The target is an HTH cro/C1-type domain-containing protein from Rhodococcus.

Target sequence: MDTPSTETDPMSTAIANQMRIQRIIRRWSQDDLAKAAGLGRSTILRLETTKIPMNIRHMQGISTAFEMPWFEFLKLVNAELEGSTQKRGDGLPAY

Starting minibinder sequence: SSPAMLLVEFLLRLVGDSDLPGKKELIEEIKEIRQMVEDGASAEELLAAYESVIKKREAAANQ

Computed backbone of the complex, before any changes:
């Protein structure tokens, strides 16, 4: 398989993590998020397991479902990237 | 490789694949932020640059 840029990369992982956080806060299943976002349930599953990259249609749907501008969602993703690339890799806090 | 570069590259792809109004201007602004990342700008400088782009877009939508 020659799609190496999307497999387990930190950006896709951070997006997937933030999607799960926002979904769980709302006590939603993946199907609930899919319906609210106007996306297929399999699309939500593949995004949350980093099997496909997020595109603008996915982002806009999730933004609508979470009632959050997509720039605000990306700010949360960026905060997770900063934390995950420094904080927990070796068990030491980021300084 | 850096979190800042990962976000910039994601934004360029996301906007580039879109039909967003004003996307060409937005892409150019994001490319300027990419240059800042390559030049070693701090996280605070990059965040301020992103917020400036967002505010510019919000101001344009209100016209």
């Amino acid at each position: 398989m020659d799609t190496p840029s999307t497999e387990t990369d930190p950006m896709s992982t951070a997006i997937a993590n933030q999607m799960r956080i926002q979904r769980i806060i709302r006590r939603w299943s993946q199907d609930d998020l899919a319906k609210a976002a106007g996306l297929g349930r399999s699309t939500i599953l593949r995004l949350e397991t980093t099997k496909i990259p997020m595109n603008i249609r996915h982002m806009q749907g999730i933004s609508t479902a979470f009632e959050m501008p997509w720039f605000e969602f990306l700010k949360l993703v960026n905060a997770e990237l900063e934390g995950s690339t420094q904080k927990r890799g070796d068990g030491l806090p980021a300084y | 490789s850096s979190p800042a570069m990962l976000l910039v590259e994601f934004l360029l792809r996301l906007v580039g694949d879109s039909d967003l109004p004003g996307k060409k201007e937005l892409i150019e602004e994001i490319k300027e932020i990419r240059q800042m990342v390559e030049d070693g700008a701090s996280a605070e400088e990059l965040l301020a640059a992103y917020e400036s782009v967002i505010k510019k877009r919000e101001a344009a939508a209100n016209q």

All structures and effects on binding described here come from computational prediction, and none has been measured in the laboratory.

The first mutant takes the starting design as the reference and has glutamate in place of Leu7 and tryptophan in place of Phe10, both in the binder's first helix. Leu7 rests against target Asn78, and Phe10 sits among target Met11, Ile15, Met54, Met59 and Leu74. Predicted affinity falls, and neither swap is kept. No reliable pose emerges, but the larger ring may crowd this nonpolar patch, and glutamate may be costly to bury beside it.

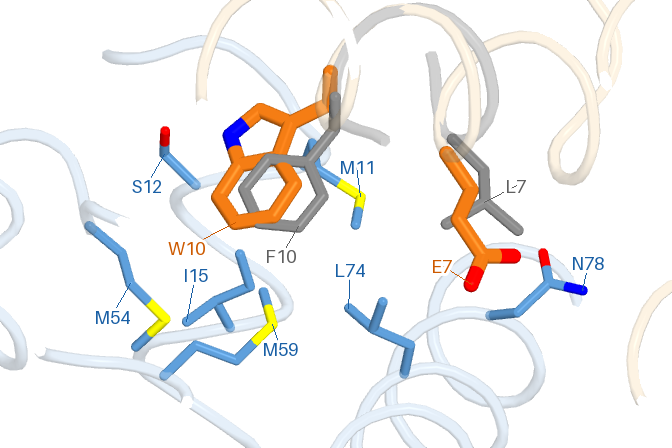
Tryptophan in place of Phe10 and glutamate in place of Leu7 near target Met11, Leu74 and Asn78, with old side chains gray, new ones orange and target residues blue. These views use one predicted model apiece and draw its polar contacts as dashes; the text follows the consensus of the predictions, so the two can differ.

Near the start of the same helix, the second mutant has isoleucine in place of Pro3 and alanine in place of Leu6. Pro3 meets target Leu81, Glu82 and Thr85, while Leu6 covers target Pro10. The pair is computed to be unfavorable and is dropped. The new contacts are uncertain; alanine may be too short to reach target Pro10, or proline may suit the helix's first turn better.

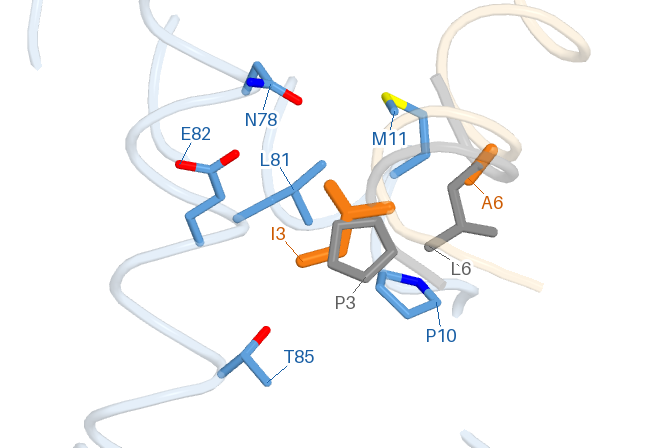
Isoleucine in place of Pro3 and alanine in place of Leu6, with target Pro10, Leu81, Glu82 and Thr85.

The third mutant combines glutamate in place of Leu6, the partner of target Pro10, with phenylalanine in place of Tyr50, a third-helix residue without consistent target contact. Predicted binding is reduced, so the reference stands. The binder cannot be placed with confidence, though a carboxylate is plausibly a poor match for proline's nonpolar ring.

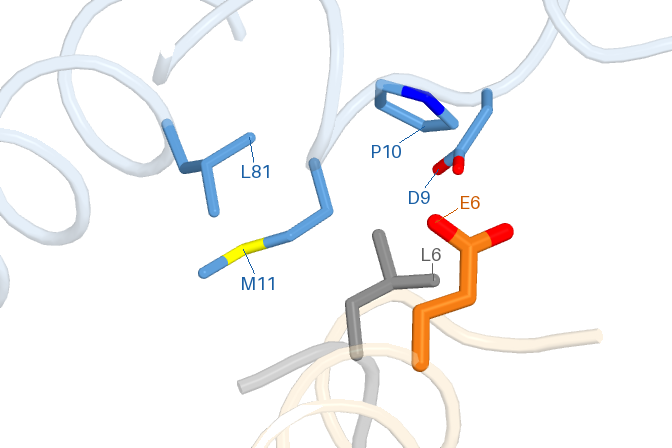
Glutamate in place of Leu6, near target Asp9, Pro10 and Leu81.

In the fourth mutant, phenylalanine stands in place of Leu7, beside target Asn78, and leucine in place of Phe10, in the patch around target Met11 and Leu74. It is expected to be a much weaker binder and is discarded. Its pose is unresolved. Since the two side chains merely trade places, shape at each site probably matters more than overall hydrophobicity.

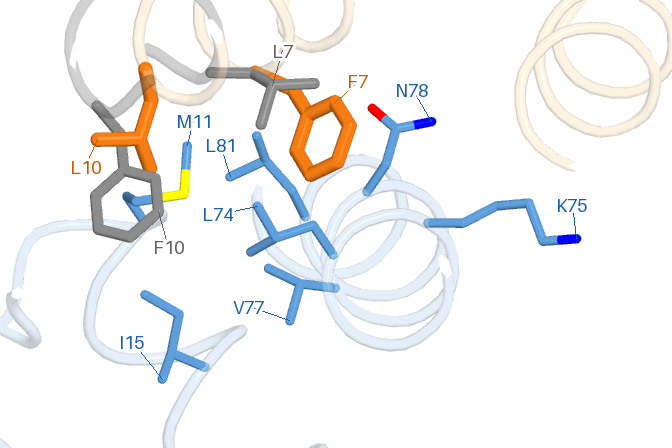
Leucine in place of Phe10 and phenylalanine in place of Leu7, with target Met11, Ile15, Leu74 and Asn78.

The fifth mutant carries glutamine in place of Leu14 and tyrosine in place of Glu51. Leu14, late in the first helix, lies against target Asn55, Ile56 and Met59, whereas third-helix Glu51 only grazes target Lys75. Predicted affinity falls sharply, and the reference is retained. No dependable complex is obtained. A polar amide facing isoleucine and methionine is a likely cause, although the tyrosine may contribute.

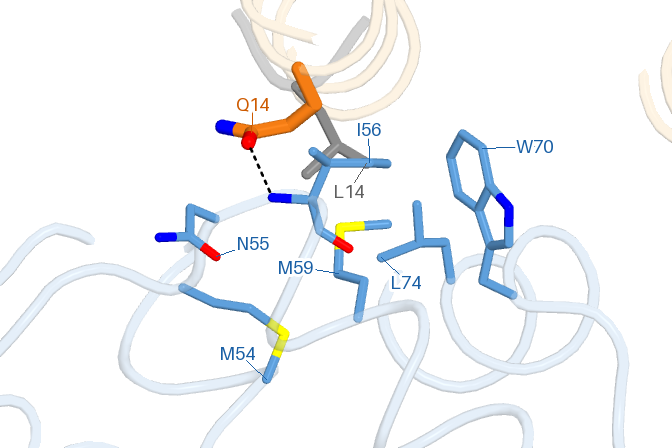
Glutamine in place of Leu14, with target Asn55, Ile56 and Met59.

Tyrosine in place of Phe10 and glutamate in place of Arg57 make up the sixth mutant. Phe10 occupies the target's methionine-rich patch, and Arg57, in the third helix, has no lasting contact. The combination is predicted to be damaging and is not adopted. Tyr10 keeps target Met11 and Ile15 but loses Met54, Met59 and Leu74, while binder Glu57 and Val53 now reach target Phe71. The added hydroxyl may resist burial and shift the ring.

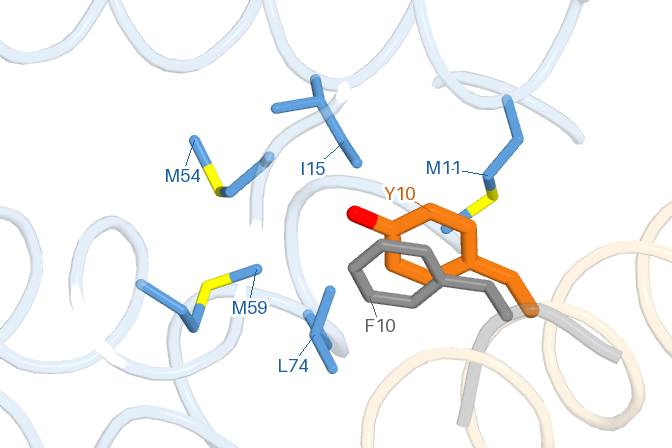
Tyrosine in place of Phe10, with target Met11, Ile15, Met54, Met59 and Leu74.

The seventh mutant has tyrosine in place of Arg13 and leucine in place of Ile54. First-helix Arg13 brushes target Pro53 and Met54, and third-helix Ile54 leans on target Phe71. These swaps are computed to be unfavorable and are set aside. Without a trustworthy pose, contacts cannot explain the result.

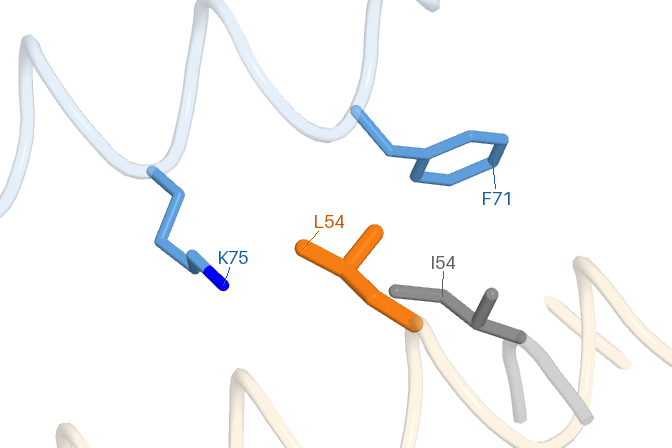
Leucine in place of binder Ile54, beside target Phe71 and Lys75.

The eighth mutant puts isoleucine in place of Leu7, which touches target Asn78, and histidine in place of Phe10, which fills the nonpolar patch. Predicted binding is greatly reduced, leaving the reference as it is. The bound arrangement is uncertain, but histidine's smaller, more polar ring probably complements the target's methionines poorly, and β-branched isoleucine may suit the helix less well.

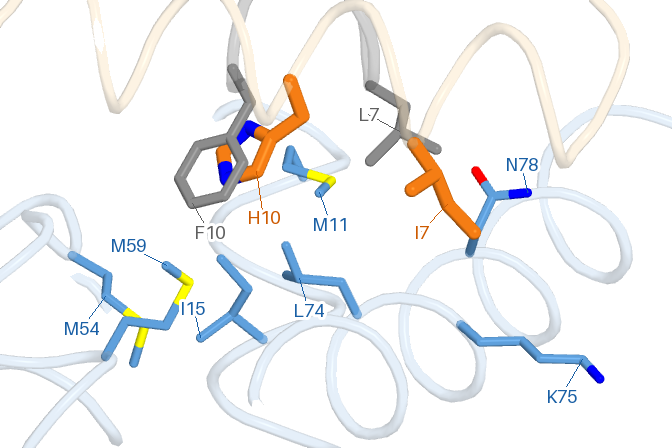
Histidine in place of Phe10 and isoleucine in place of Leu7, with target Met54, Met59, Leu74 and Asn78.

At the same sites, facing target Asn78 and the nonpolar patch, the ninth mutant has histidine in place of Leu7 and tyrosine in place of Phe10. The pair is predicted to be severely damaging and is rejected. No clear pose is found. The loss exceeds that of the sixth mutant, which also has Tyr10, hinting at an added cost from His7.

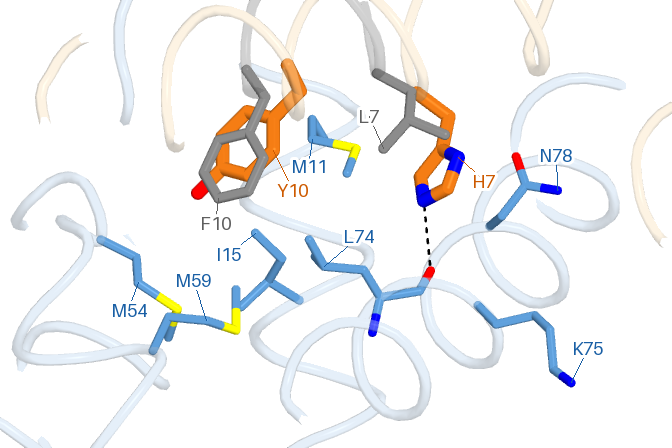
Tyrosine in place of Phe10 and histidine in place of Leu7, with target Met11, Met54, Leu74 and Asn78.

The tenth mutant introduces alanine in place of Leu7, next to target Asn78, and glutamine in place of Arg13, which skims target Pro53 and Met54. Predicted affinity falls, and both swaps are dropped. The new contacts cannot be assigned. Phe10 is intact here, so the result suggests that leucine's bulk is useful in itself, though Gln13 could share responsibility.

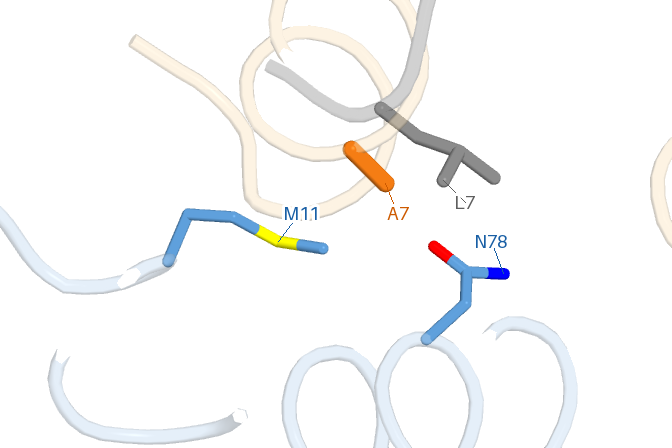
Alanine in place of Leu7, with target Met11 and Asn78.

In the eleventh mutant, the first helix receives tryptophan in place of Leu11 and isoleucine in place of Arg13. Leu11 contacts target Leu74, and Arg13 lies at the fringe of target Pro53 and Met54. A far weaker binder is expected, so the reference holds. The model settles on no firm pose; tryptophan may be too bulky to let the helix lie close to the target.

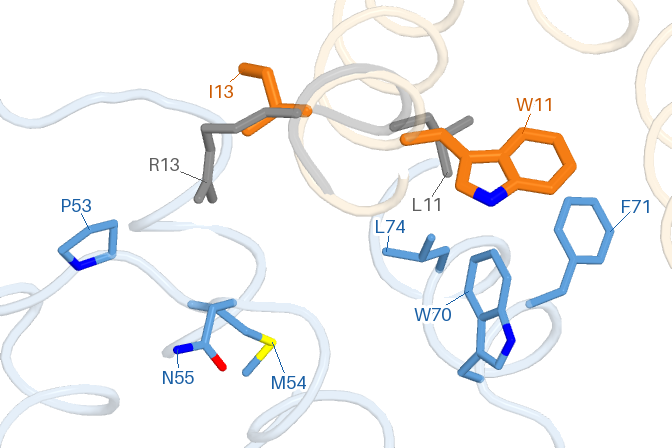
Tryptophan in place of Leu11 and isoleucine in place of Arg13, with target Pro53, Met54, Trp70 and Leu74.

The twelfth mutant has methionine in place of Pro3, which meets target Leu81, Glu82 and Thr85, and tyrosine in place of Leu6, which meets target Pro10. It is computed to be unfavorable and is not kept. Its placement is unreliable. Together with the second mutant, it suggests that this end of the helix depends on a particular fit that extra bulk does not supply.

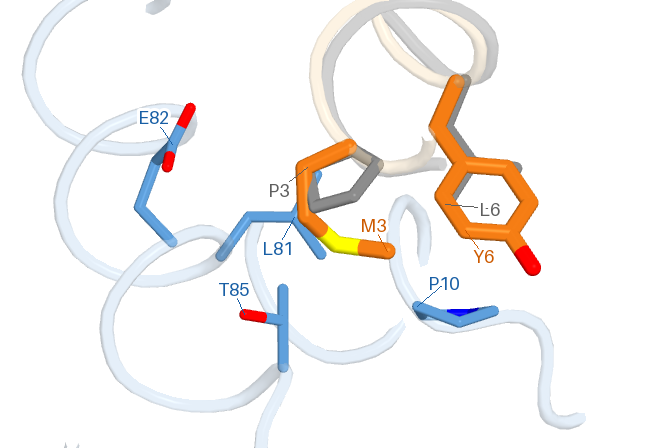
Methionine in place of Pro3 and tyrosine in place of Leu6, with target Pro10, Leu81, Glu82 and Thr85.

Valine in place of Leu6 accompanies tyrosine in place of Phe10 in the thirteenth mutant. The original residues cover target Pro10 and the methionine-rich patch, respectively. Predicted binding is reduced, and the starting design remains the reference. No convincing pose results, but valine's shorter reach and tyrosine's hydroxyl could each impair nonpolar packing.

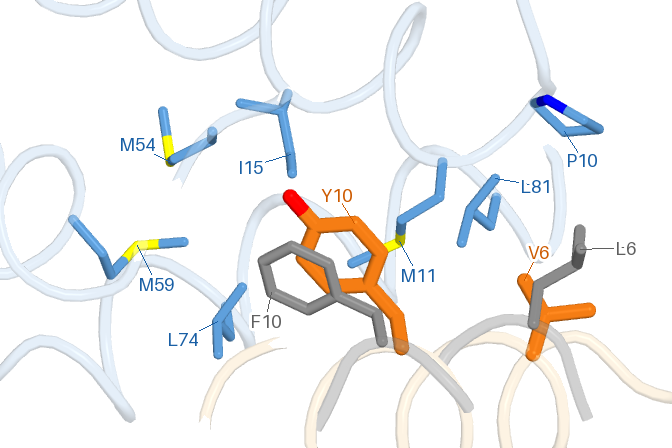
Tyrosine in place of Phe10 and valine in place of Leu6, with target Pro10, Met11, Met54 and Leu74.

The fourteenth mutant has alanine in place of Glu28 and arginine in place of Glu32, two second-helix residues with no persistent target contact. Predicted affinity rises, and this mutant becomes the reference. Neither new residue engages the target consistently, so contacts do not explain the gain. Alanine's helix preference or reduced repulsion among neighboring glutamates may stabilize the binder.

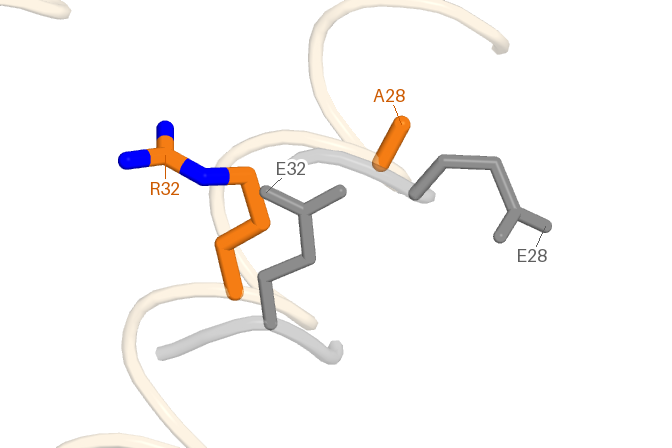
Alanine in place of Glu28 and arginine in place of Glu32, with no target residue near enough to show.

Built on this reference, the fifteenth mutant carries glutamine in place of Leu14 and alanine in place of Leu20. Leu14 touches target Asn55, Ile56 and Met59, and Leu20, in the following loop, also touches target Ile56. The swaps are computed to be strongly unfavorable and are discarded. The pose is undetermined, but both plausibly remove nonpolar cover from target Ile56, consistent with the fifth mutant.

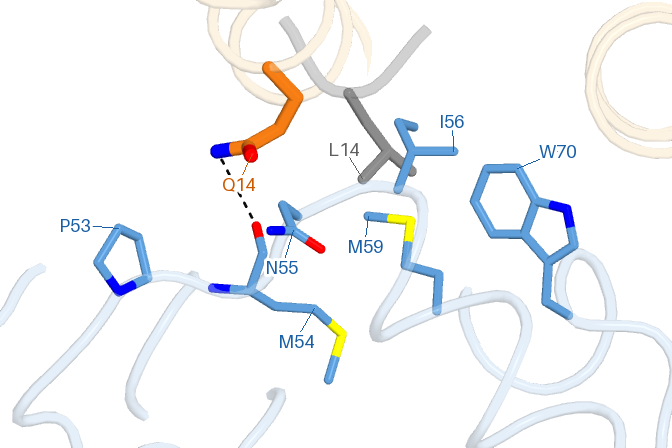
Glutamine in place of Leu14, near target Asn55, Ile56, Met59 and Trp70.

The sixteenth mutant has glutamate in place of Phe10 and isoleucine in place of Glu58. In the current reference, Phe10 contacts target Met11, Ile15, Met59 and Leu74, while third-helix Glu58 has no regular partner. Predicted affinity falls steeply, and the reference is unchanged. No credible pose is produced. Exchanging an aromatic ring for a charge probably sacrifices packing and adds a desolvation cost, though Ile58 may also matter.

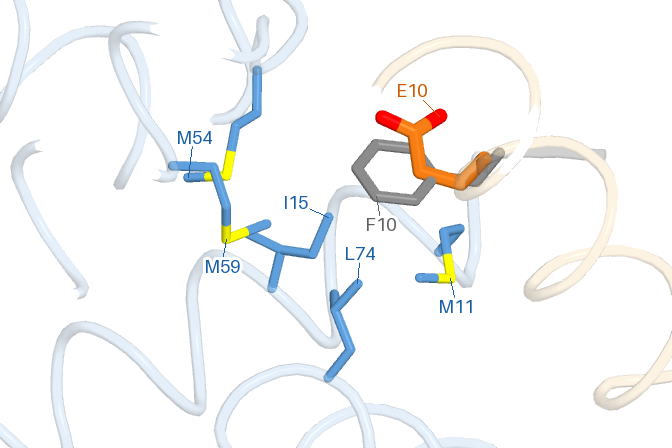
Glutamate in place of Phe10, overlaid on the reference pose with target Met11, Ile15, Met54, Met59 and Leu74.

The seventeenth mutant puts arginine in place of Glu38 in the second helix and isoleucine in place of Arg57 in the third. Neither original residue holds a stable contact with the target. The pair is predicted to be highly advantageous and is carried forward. Arg38 still has no regular target partner, but Ile57 rests on target Trp70. Binder Glu51 gains target Phe71, binder Ile54 gains target Leu74, and binder Glu58 hydrogen-bonds to the backbone of target Trp70. Meanwhile, binder Leu7, Phe10 and Leu11 lose target Asn78, Met59 and Leu74, respectively. A nonpolar side chain against the indole ring may draw the third helix onto the target, although the effects of the two swaps are not separated.

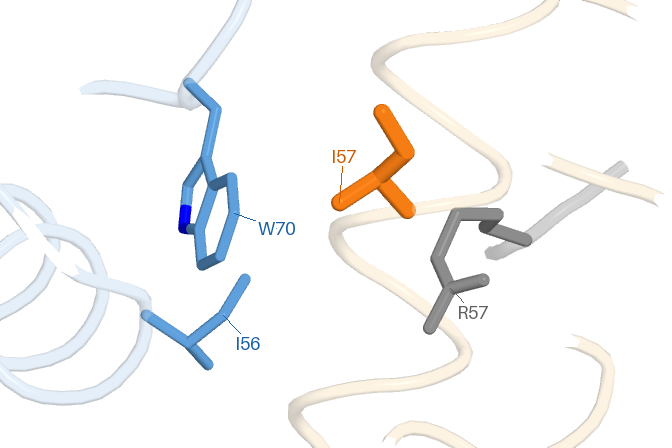
Isoleucine in place of Arg57, with the previous binder overlaid on the new pose beside target Ile56 and Trp70.

The best design overall is the seventeenth mutant, which differs from the start by Ala28, Arg32, Arg38 and Ile57. It is expected to be a much stronger binder than the starting design, and its interface is predicted with confidence.

Final minibinder sequence: SSPAMLLVEFLLRLVGDSDLPGKKELIAEIKRIRQMVRDGASAEELLAAYESVIKKIEAAANQ

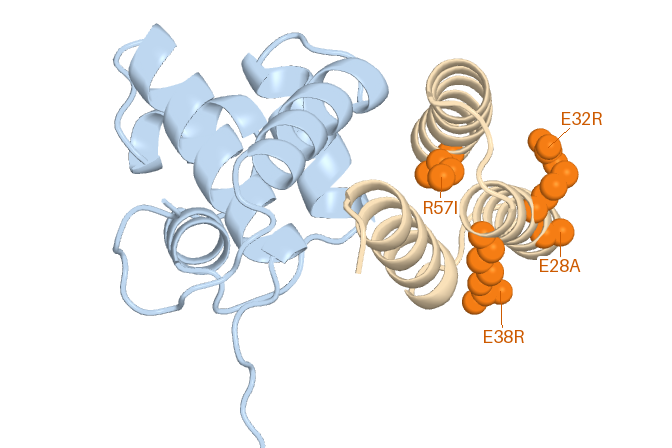
The final complex, with the target pale blue, the binder pale orange and side chains that differ from the start as orange spheres.

For this target, the predictions favor a largely nonpolar face formed by the binder's first and third helices. Because swaps always come in pairs, preferences at single positions are inferences. On the first helix, they point to phenylalanine at position 10 against target Met11, Ile15, Met54 and Leu74, and leucine at 14 against target Asn55 and Ile56, with binder Ser18 and Leu20 adding cover on that isoleucine. Proline at 3 and leucine at 6 suit the edge around target Pro10 and Leu81.

On the third helix, the predictions favor aliphatic side chains against the target's aromatic rings: binder Leu47, Ile54 and Ile57 together cover target Trp70 and Phe71. Hydrogen bonds border this patch, from binder Glu58 to the backbone of target Trp70, and from binder Asn62 and the Ala61 backbone to target Gln60. Fewer glutamates on the second helix also accompany better predicted binding, for reasons the contacts do not show. The predictions argue against polar, charged or resized replacements for binder Phe10, glutamine at 14, tryptophan at 11, and disturbing Pro3, Leu6, Leu7 or Leu20.